The target is the KEOPS complex Pcc1-like subunit from Halobacteria: MARAHDAVLSFSFEDERRARIVERSVRPEVGQIAGDRTTASLDREGETVTVTVSADDLVALRAGINTWSTLVSVGERADAVATGRY

The starting binder is a nanobody, numbered sequentially along its chain, as is the target: QVQLQESGGGLVQAGGSLRLSCTASGRTSRLLLMGWFRQAPGKEREFVATVNRKSGSTDYADSVKGRFTISRDNAKNTVYLQMNSLKPEDTAVYYCAAAYFYTTIPELFAQYWGQGTQVTVSS

Co-folded model of the target and the binder:
Amino acid sequence: MARAHDAVLSFSFEDERRARIVERSVRPEVGQIAGDRTTASLDREGETVTVTVSADDLVALRAGINTWSTLVSVGERADAVATGRY
Amino acid sequence: QVQLQESGGGLVQAGGSLRLSCTASGRTSRLLLMGWFRQAPGKEREFVATVNRKSGSTDYADSVKGRFTISRDNAKNTVYLQMNSLKPEDTAVYYCAAAYFYTTIPELFAQYWGQGTQVTVSS
């Protein structure tokens, strides 16, 4: 079912290792969040993680952008704590 | 996690110029987009301009193209909005905004917000 609105969120990391760790941290959430008022797909190429959010309206799109930007930020903080990088 | 502080607002006559500044602090190393929104009394907040800190690419609302210029100083974690040829309809509270990501919909990029600075353009 096609949704009316899309946003692409691109997150650039320092190197491929960090991007891969963040991708693994957030990928399980793709299936858990999809099917509400938004859907999302996740991809990584090199040091960049890309989330594509699709939504039925702009309110849902904004909520989806907020959700995914928060999830990626949490994944990044978890990596920084685990490696002692701050 | 990120704090944004605006400055440079004030009162100016139509046709005049102002330069706004916004400095980011906190976890700023991966901030990718910084930019500006504004909100006039009784209206919804609207996108003004954004700059990609990595690529230098900029985007502007149609209402300000050719009059406003966004620029950056990455060493100081600061962006500037040079506002020229100001009109009374530019009167608003101007908010700095930032995000860790790029988006294809610049009107929705903002993850963090500043407190706002008042710009008043008198006729």
């Amino acid at each position: 079912m096609a949704r009316a609105h899309d946003a692409v969120l691109s997150f650039s990391f320092e190197d491929e290792r960090r991007a891969r760790i963040v991708e693994r941290s957030v990928r399980p959430e793709v299936g858990q969040i999809a099917g509400d008022r938004t859907t999302a797909s996740l991809d990584r190429e090199g040091e960049t993680v890309t989330v594509t959010v699709s939504a039925d309206d702009l309110v849902a799109l904004r909520a989806g952008i907020n959700t995914w930007s928060t999830l990626v930020s949490v994944g990044e903080r978890a990596d920084a704590v685990a490696t002692g990088r701050y | 996690q990120v704090q944004l502080q605006e400055s440079g607002g004030g009162l100016v006559q139509a046709g005049g110029s102002l330069r706004l500044s916004c400095t980011a602090s906190g976890r700023t190393s991966r901030l990718l987009l910084m930019g500006w929104f504004r909100q006039a009394p009784g209206k919804e907040r609207e996108f003004v301009a954004t700059v990609n800190r990595k690529s230098g690419s900029t985007d502007y609302a149609d209402s300000v193209k050719g009059r406003f210029t966004i620029s950056r100083d990455n060493a100081k974690n600061t962006v500037y909005l040079q506002m020229n040829s100001l009109k009374p309809e530019d009167t608003a509270v101007y908010y700095c905004a930032a995000a860790y990501f790029y988006t294809t919909i610049p009107e929705l990029f903002a993850q963090y917000w500043g407190q706002g600075t008042q710009v008043t353009v008198s006729s």

All structures and effects on binding described here are computed predictions, not measurements.

## Candidate 1: position 102

Carrying Y to F at position 102, in CDR3, the binder is predicted to attach to the target about as firmly as before. The mutation removes the hydroxyl and keeps the ring. Neither version settles into a reliable placement on the target, so there are no contacts to compare. The starting design remains the current lead.

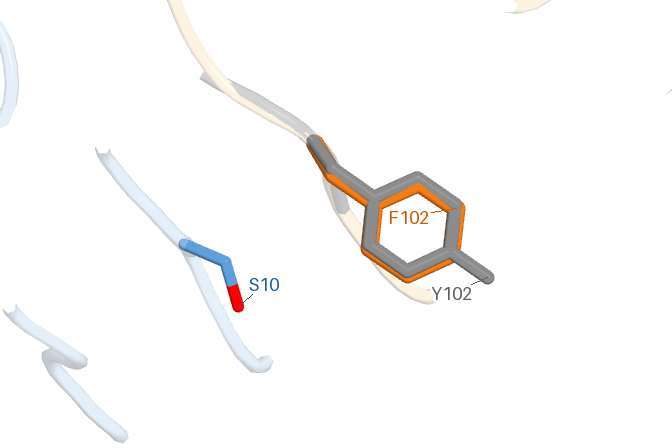
Y to F at binder position 102 near target S10, with the old side chain in gray, the new one in orange and the target in blue. These views use one predicted model apiece and draw its polar contacts as dashes; the text counts only contacts that most of the models share.

## Candidate 2: position 54

As a result of K to W at position 54, in CDR2, predicted affinity falls. A flexible, positive side chain gives way to a bulky aromatic one, but the binder's placement is uncertain with either, so contacts cannot explain the loss. K54 stays.

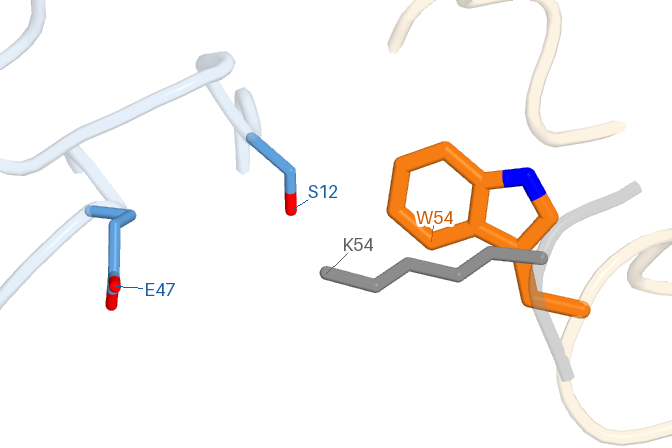
K to W at binder position 54, with target S12 and E47.

## Candidate 3: position 103

T to I at position 103, in CDR3, is likely a large improvement. The binder now has a well-defined placement, in which I103 rests against target A7 and L9, on a strand, and I65, on a helix. Isoleucine is branched like threonine but lacks the polar hydroxyl and reaches further, which probably suits this hydrophobic patch. This candidate becomes the current lead.

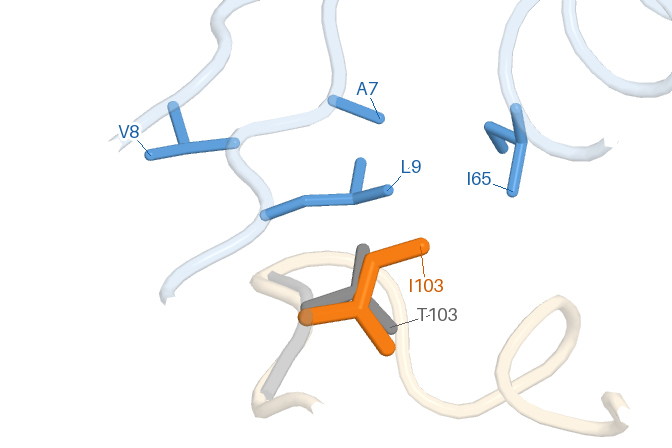
T to I at binder position 103, with target A7, V8, L9 and I65.

## Candidate 4: position 101

Given F to E at position 101, in CDR3, the model expects greatly diminished binding. In the current lead, F101 lies against target L9 and F11 on the strand and S69 on a helix. With glutamate, the binder can no longer be placed reliably. Losing the ring and bringing a charge to a largely nonpolar surface probably both cost something. F101 is kept.

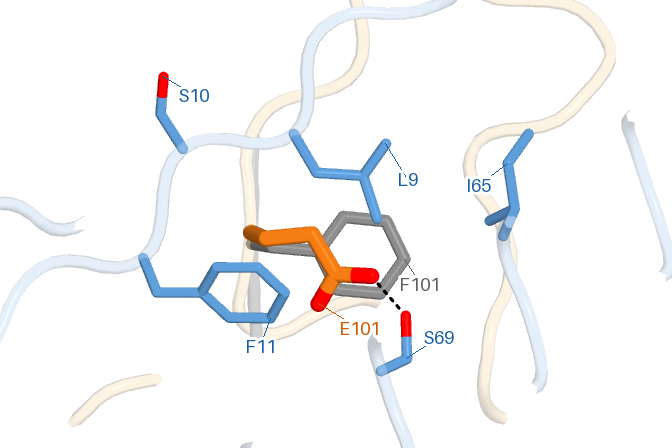
F to E at binder position 101, with target L9, S10, F11, I65 and S69.

## Candidate 5: position 30

For the binder in complex with the target, R to K at position 30, in CDR1, is predicted to reduce affinity. R30 leans on target F13 and forms a salt bridge with target E76, whereas lysine makes no consistent contact. Binder R27 also stops sitting near the like charge of target R77, but any relief is not enough. Positive charge alone seems insufficient at position 30, where arginine offers longer reach and a broad, flat end group. R30 stays.

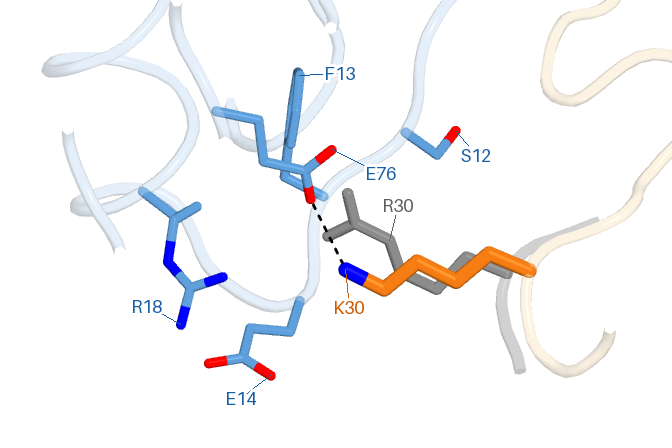
R to K at binder position 30, with target S12, F13, E14, R18 and E76.

## Candidate 6: position 108

The mutation is L to V at position 108, in CDR3, and the predicted hold on the target is much looser. L108 nestles against the helical target residues L61, R62 and I65, while the valine variant has no dependable placement. Valine is hydrophobic too, but one carbon shorter and branched closer to the backbone, so it may fail to reach this surface. The current lead keeps L108.

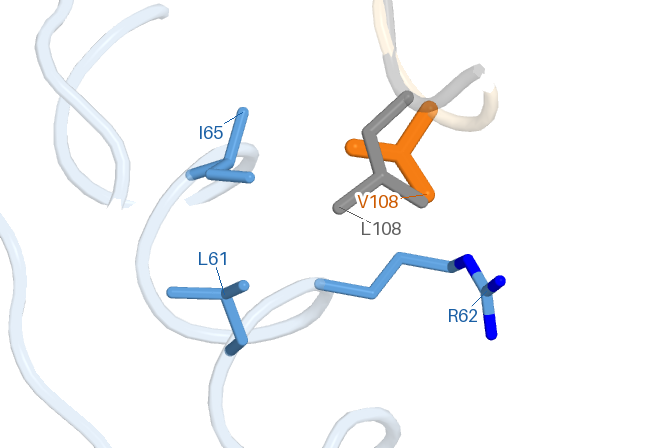
L to V at binder position 108, with target L61, R62 and I65.

## Candidate 7: position 102

Carrying Y to E at position 102, the binder is expected to attach more firmly. Both residues make the same backbone-to-backbone hydrogen bond with target S10, so the contacts do not explain the gain. Neighboring side chains in an extended chain point opposite ways, and this one may face solvent, where glutamate is comfortable. This candidate becomes the current lead, with E102 and I103.

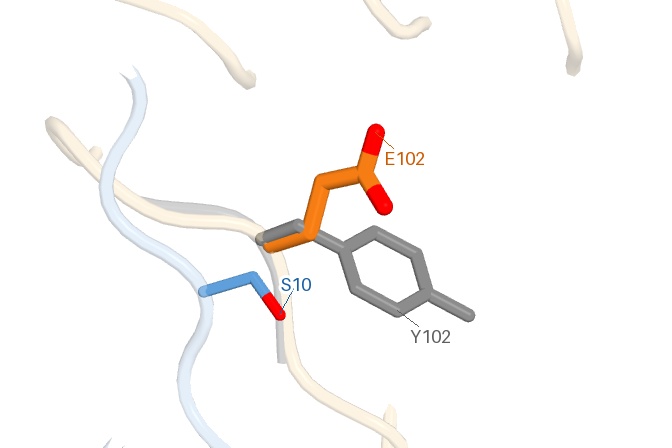
Y to E at binder position 102, with target S10.

## Candidate 8: position 101

As a result of F to Q at position 101, much of the predicted affinity is lost. Glutamine still touches target L9 and F11 and makes a hydrogen bond to target S69, and binder Q111 now meets S69 too. Yet a slim, polar side chain probably covers this surface less well than a ring, and a new hydrogen bond need not repay that loss. F101 stays.

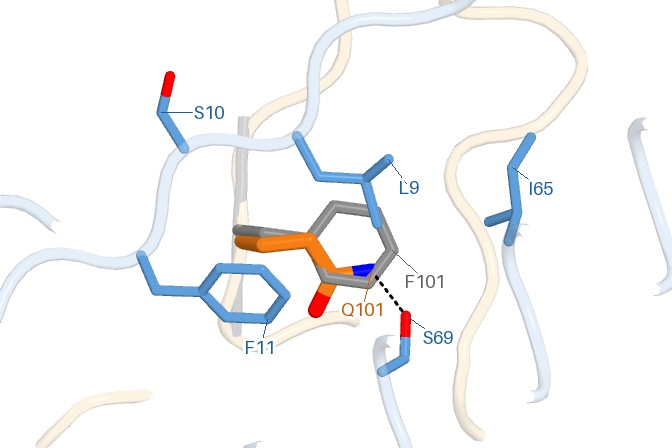
F to Q at binder position 101, with target L9, S10, F11, I65 and S69.

## Candidate 9: position 101

F to I at position 101 is likely a major setback. The fit of F101 against target L9, F11 and S69 gives way to an uncertain placement of the whole binder. Since isoleucine is nonpolar, hydrophobicity alone is evidently not enough, and its short, branched shape may be a poor stand-in for a flat ring. The current lead is unchanged.

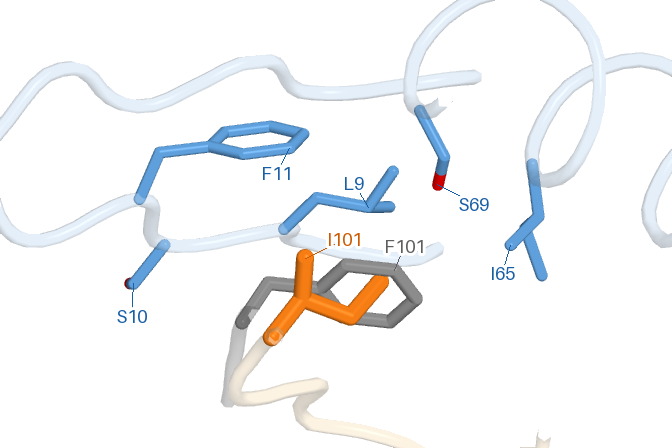
F to I at binder position 101, with target L9, S10, F11, I65 and S69.

## Candidate 10: position 30

Given R to V at position 30, the model expects diminished binding. In the current lead, R30 lies against target F13 and E76, forms a salt bridge with E76 and hydrogen bonds to the backbone of target S12. Valine only grazes E76. Binder R27 takes up a salt bridge with E76 and binder Y100 meets target S73, but these apparently do not replace what the long arginine provides. R30 is retained.

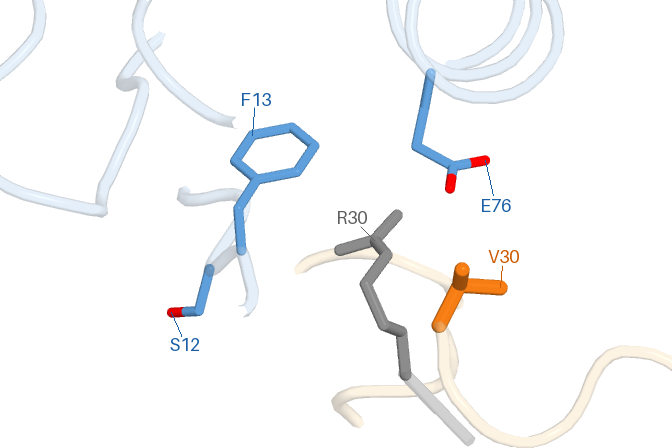
R to V at binder position 30, with target S12, F13 and E76.

## Candidate 11: position 101

In the modelled complex, F to Y at position 101 is roughly neutral for affinity. Tyrosine sits against the same target residues, L9, F11 and S69, which suggests that the ring is what matters and the hydroxyl is tolerated. A salt bridge also appears between binder K54 and target E47, with no clear net benefit. The current lead keeps F101.

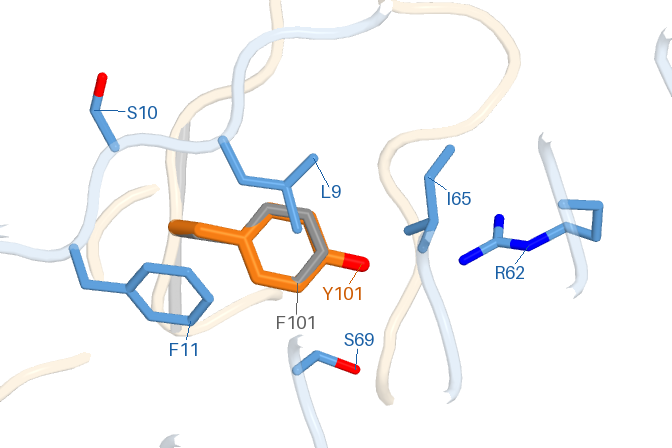
F to Y at binder position 101, with target L9, S10, F11, R62, I65 and S69.

## Candidate 12: position 30

The mutation is R to F at position 30, and the predicted grip on the target is looser. The ring lies against target F13, E14 and E76, but cannot make arginine's salt bridge to E76 or its hydrogen bond to the target S12 backbone. Binder R27 again pairs with E76 without restoring the loss. Taken with lysine and valine, this suggests that the site favors arginine's combination of reach, charge and hydrogen bonding. R30 stays.

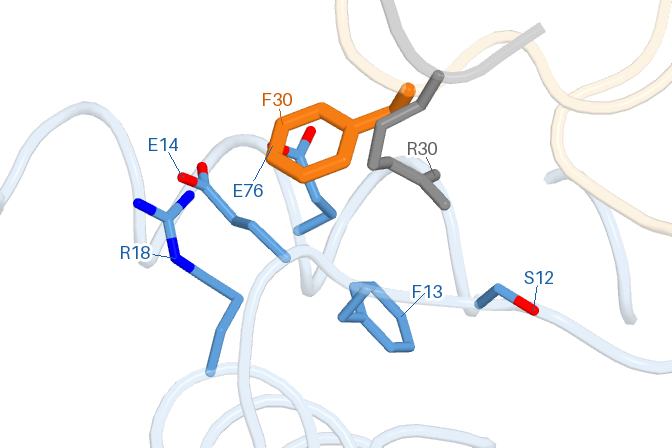
R to F at binder position 30, with target S12, F13, E14, R18 and E76.

## Candidate 13: position 102

Carrying E to I at position 102, the binder is predicted to attach far less firmly. Isoleucine keeps the backbone hydrogen bond with target S10 and even adds packing against that residue, so the contacts do not account for the drop. Glutamate has now done better than both tyrosine and isoleucine, which may reflect a preference for a polar or negative side chain here. E102 is kept.

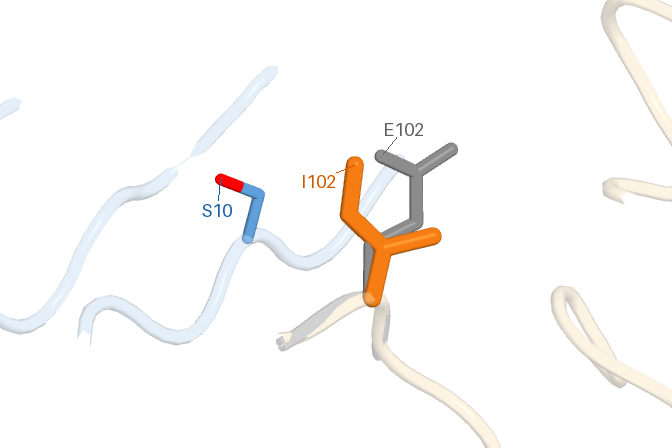
E to I at binder position 102, with target S10.

## Candidate 14: position 32

As a result of L to E at position 32, in CDR1, predicted affinity rises. Leucine only brushes target S10, and glutamate brushes target S10 and S12, a difference too small to explain the gain. Possibly a charged side chain is better suited than a hydrophobic one to this polar rim of the interface. This candidate becomes the current lead, adding E32 to E102 and I103.

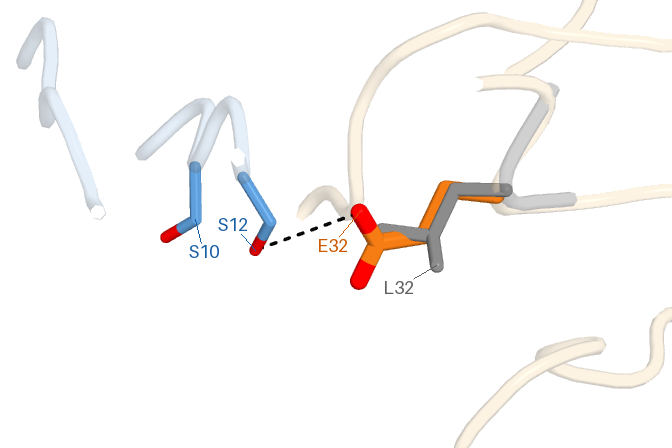
L to E at binder position 32, with target S10 and S12.

## Candidate 15: position 103

I to E at position 103 is likely a severe setback. The contacts of I103 with target A7, L9 and I65 go, along with any reliable placement of the binder. Burying a carboxylate among these nonpolar side chains would be costly, and the result agrees with the poor showing of polar threonine here. I103 stays.

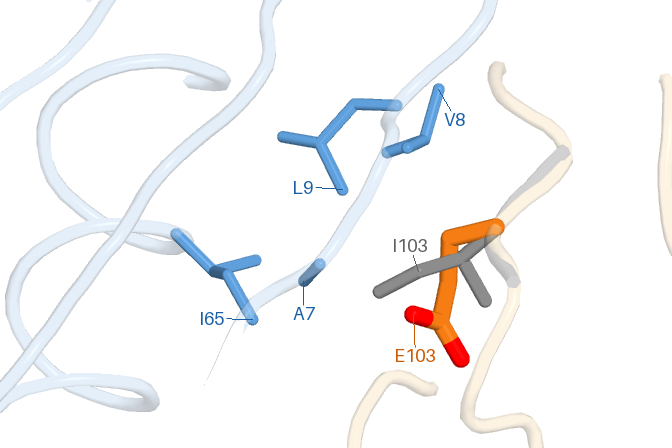
I to E at binder position 103, with target A7, V8, L9 and I65.

## Candidate 16: position 101

Given F to M at position 101, the model expects weaker binding. Methionine still reaches target L9 and F11 but loses the contact with target S69. Its long, nonpolar chain may imitate part of the ring, which would explain a milder loss than with glutamate, glutamine or isoleucine. F101 remains in the current lead.

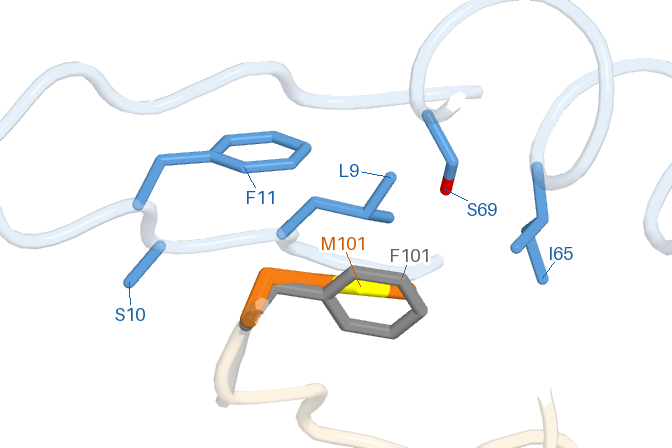
F to M at binder position 101, with target L9, S10, F11, I65 and S69.

## Candidate 17: position 104

For the binder in complex with the target, T to S at position 104, in CDR3, is predicted to leave affinity about the same. Both residues lie against target V8 and hydrogen bond to its backbone through their own backbone and their hydroxyl. Threonine's extra methyl group therefore seems dispensable. The current lead keeps T104.

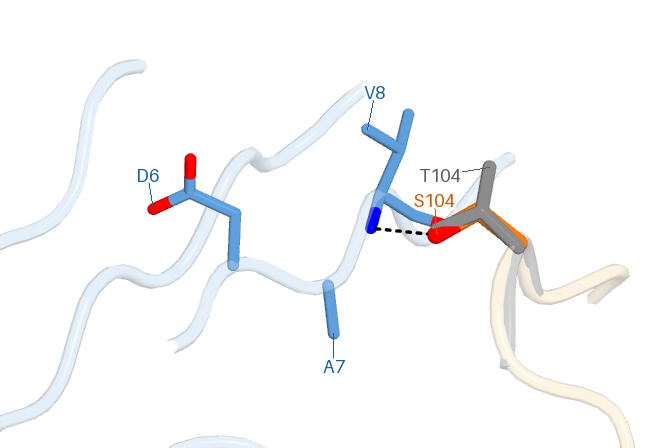
T to S at binder position 104, with target D6, A7 and V8.

## The resulting design

The best design is candidate 14, which carries L to E at position 32, Y to E at position 102 and T to I at position 103. It is predicted to bind far better than the starting nanobody, with a well-defined interface.

Its sequence is: QVQLQESGGGLVQAGGSLRLSCTASGRTSRLELMGWFRQAPGKEREFVATVNRKSGSTDYADSVKGRFTISRDNAKNTVYLQMNSLKPEDTAVYYCAAAYFEITIPELFAQYWGQGTQVTVSS

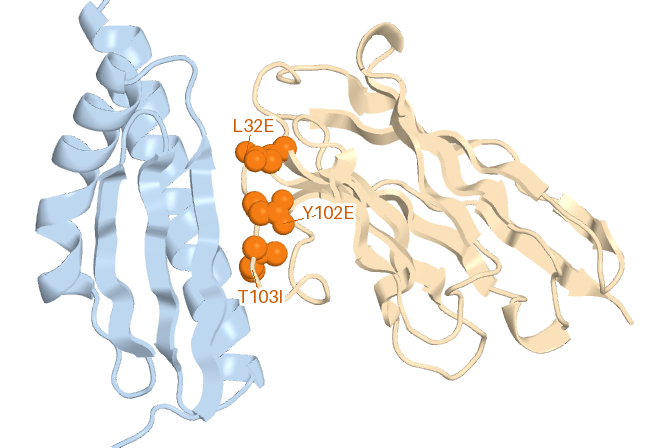
The whole final complex, with the target in pale blue, the binder in pale orange and the side chains that differ from the start as orange spheres.

## What the target wants from a binder

The predictions favor a CDR3 that runs alongside the target's strand, with binder positions 102 and 104 making backbone hydrogen bonds to target S10 and V8. Hydrophobic side chains cover the adjoining surface of strand and helix. Position 101 favors an aromatic ring, F or Y, against target L9, F11 and S69. Position 103 favors isoleucine against target A7, L9 and I65, and position 108 favors leucine against target L61, R62 and I65. Binder I105 also meets target A7, and the backbones of binder L108 and A110 hydrogen bond to target R62, though positions 105 and 110 are untested.

Around this core, the predictions favor polar side chains: arginine at binder position 30 to engage target S12, F13 and E76, threonine or serine at 104, and glutamate at 32 and 102, for reasons the contacts leave open.

The predictions argue against nonaromatic residues at 101, polar or charged ones at 103, a shorter side chain at 108, isoleucine at 102 and replacing R30, even with lysine. They also give no reason to chase extra contacts for their own sake, since several candidates gain one and are still predicted to bind more weakly.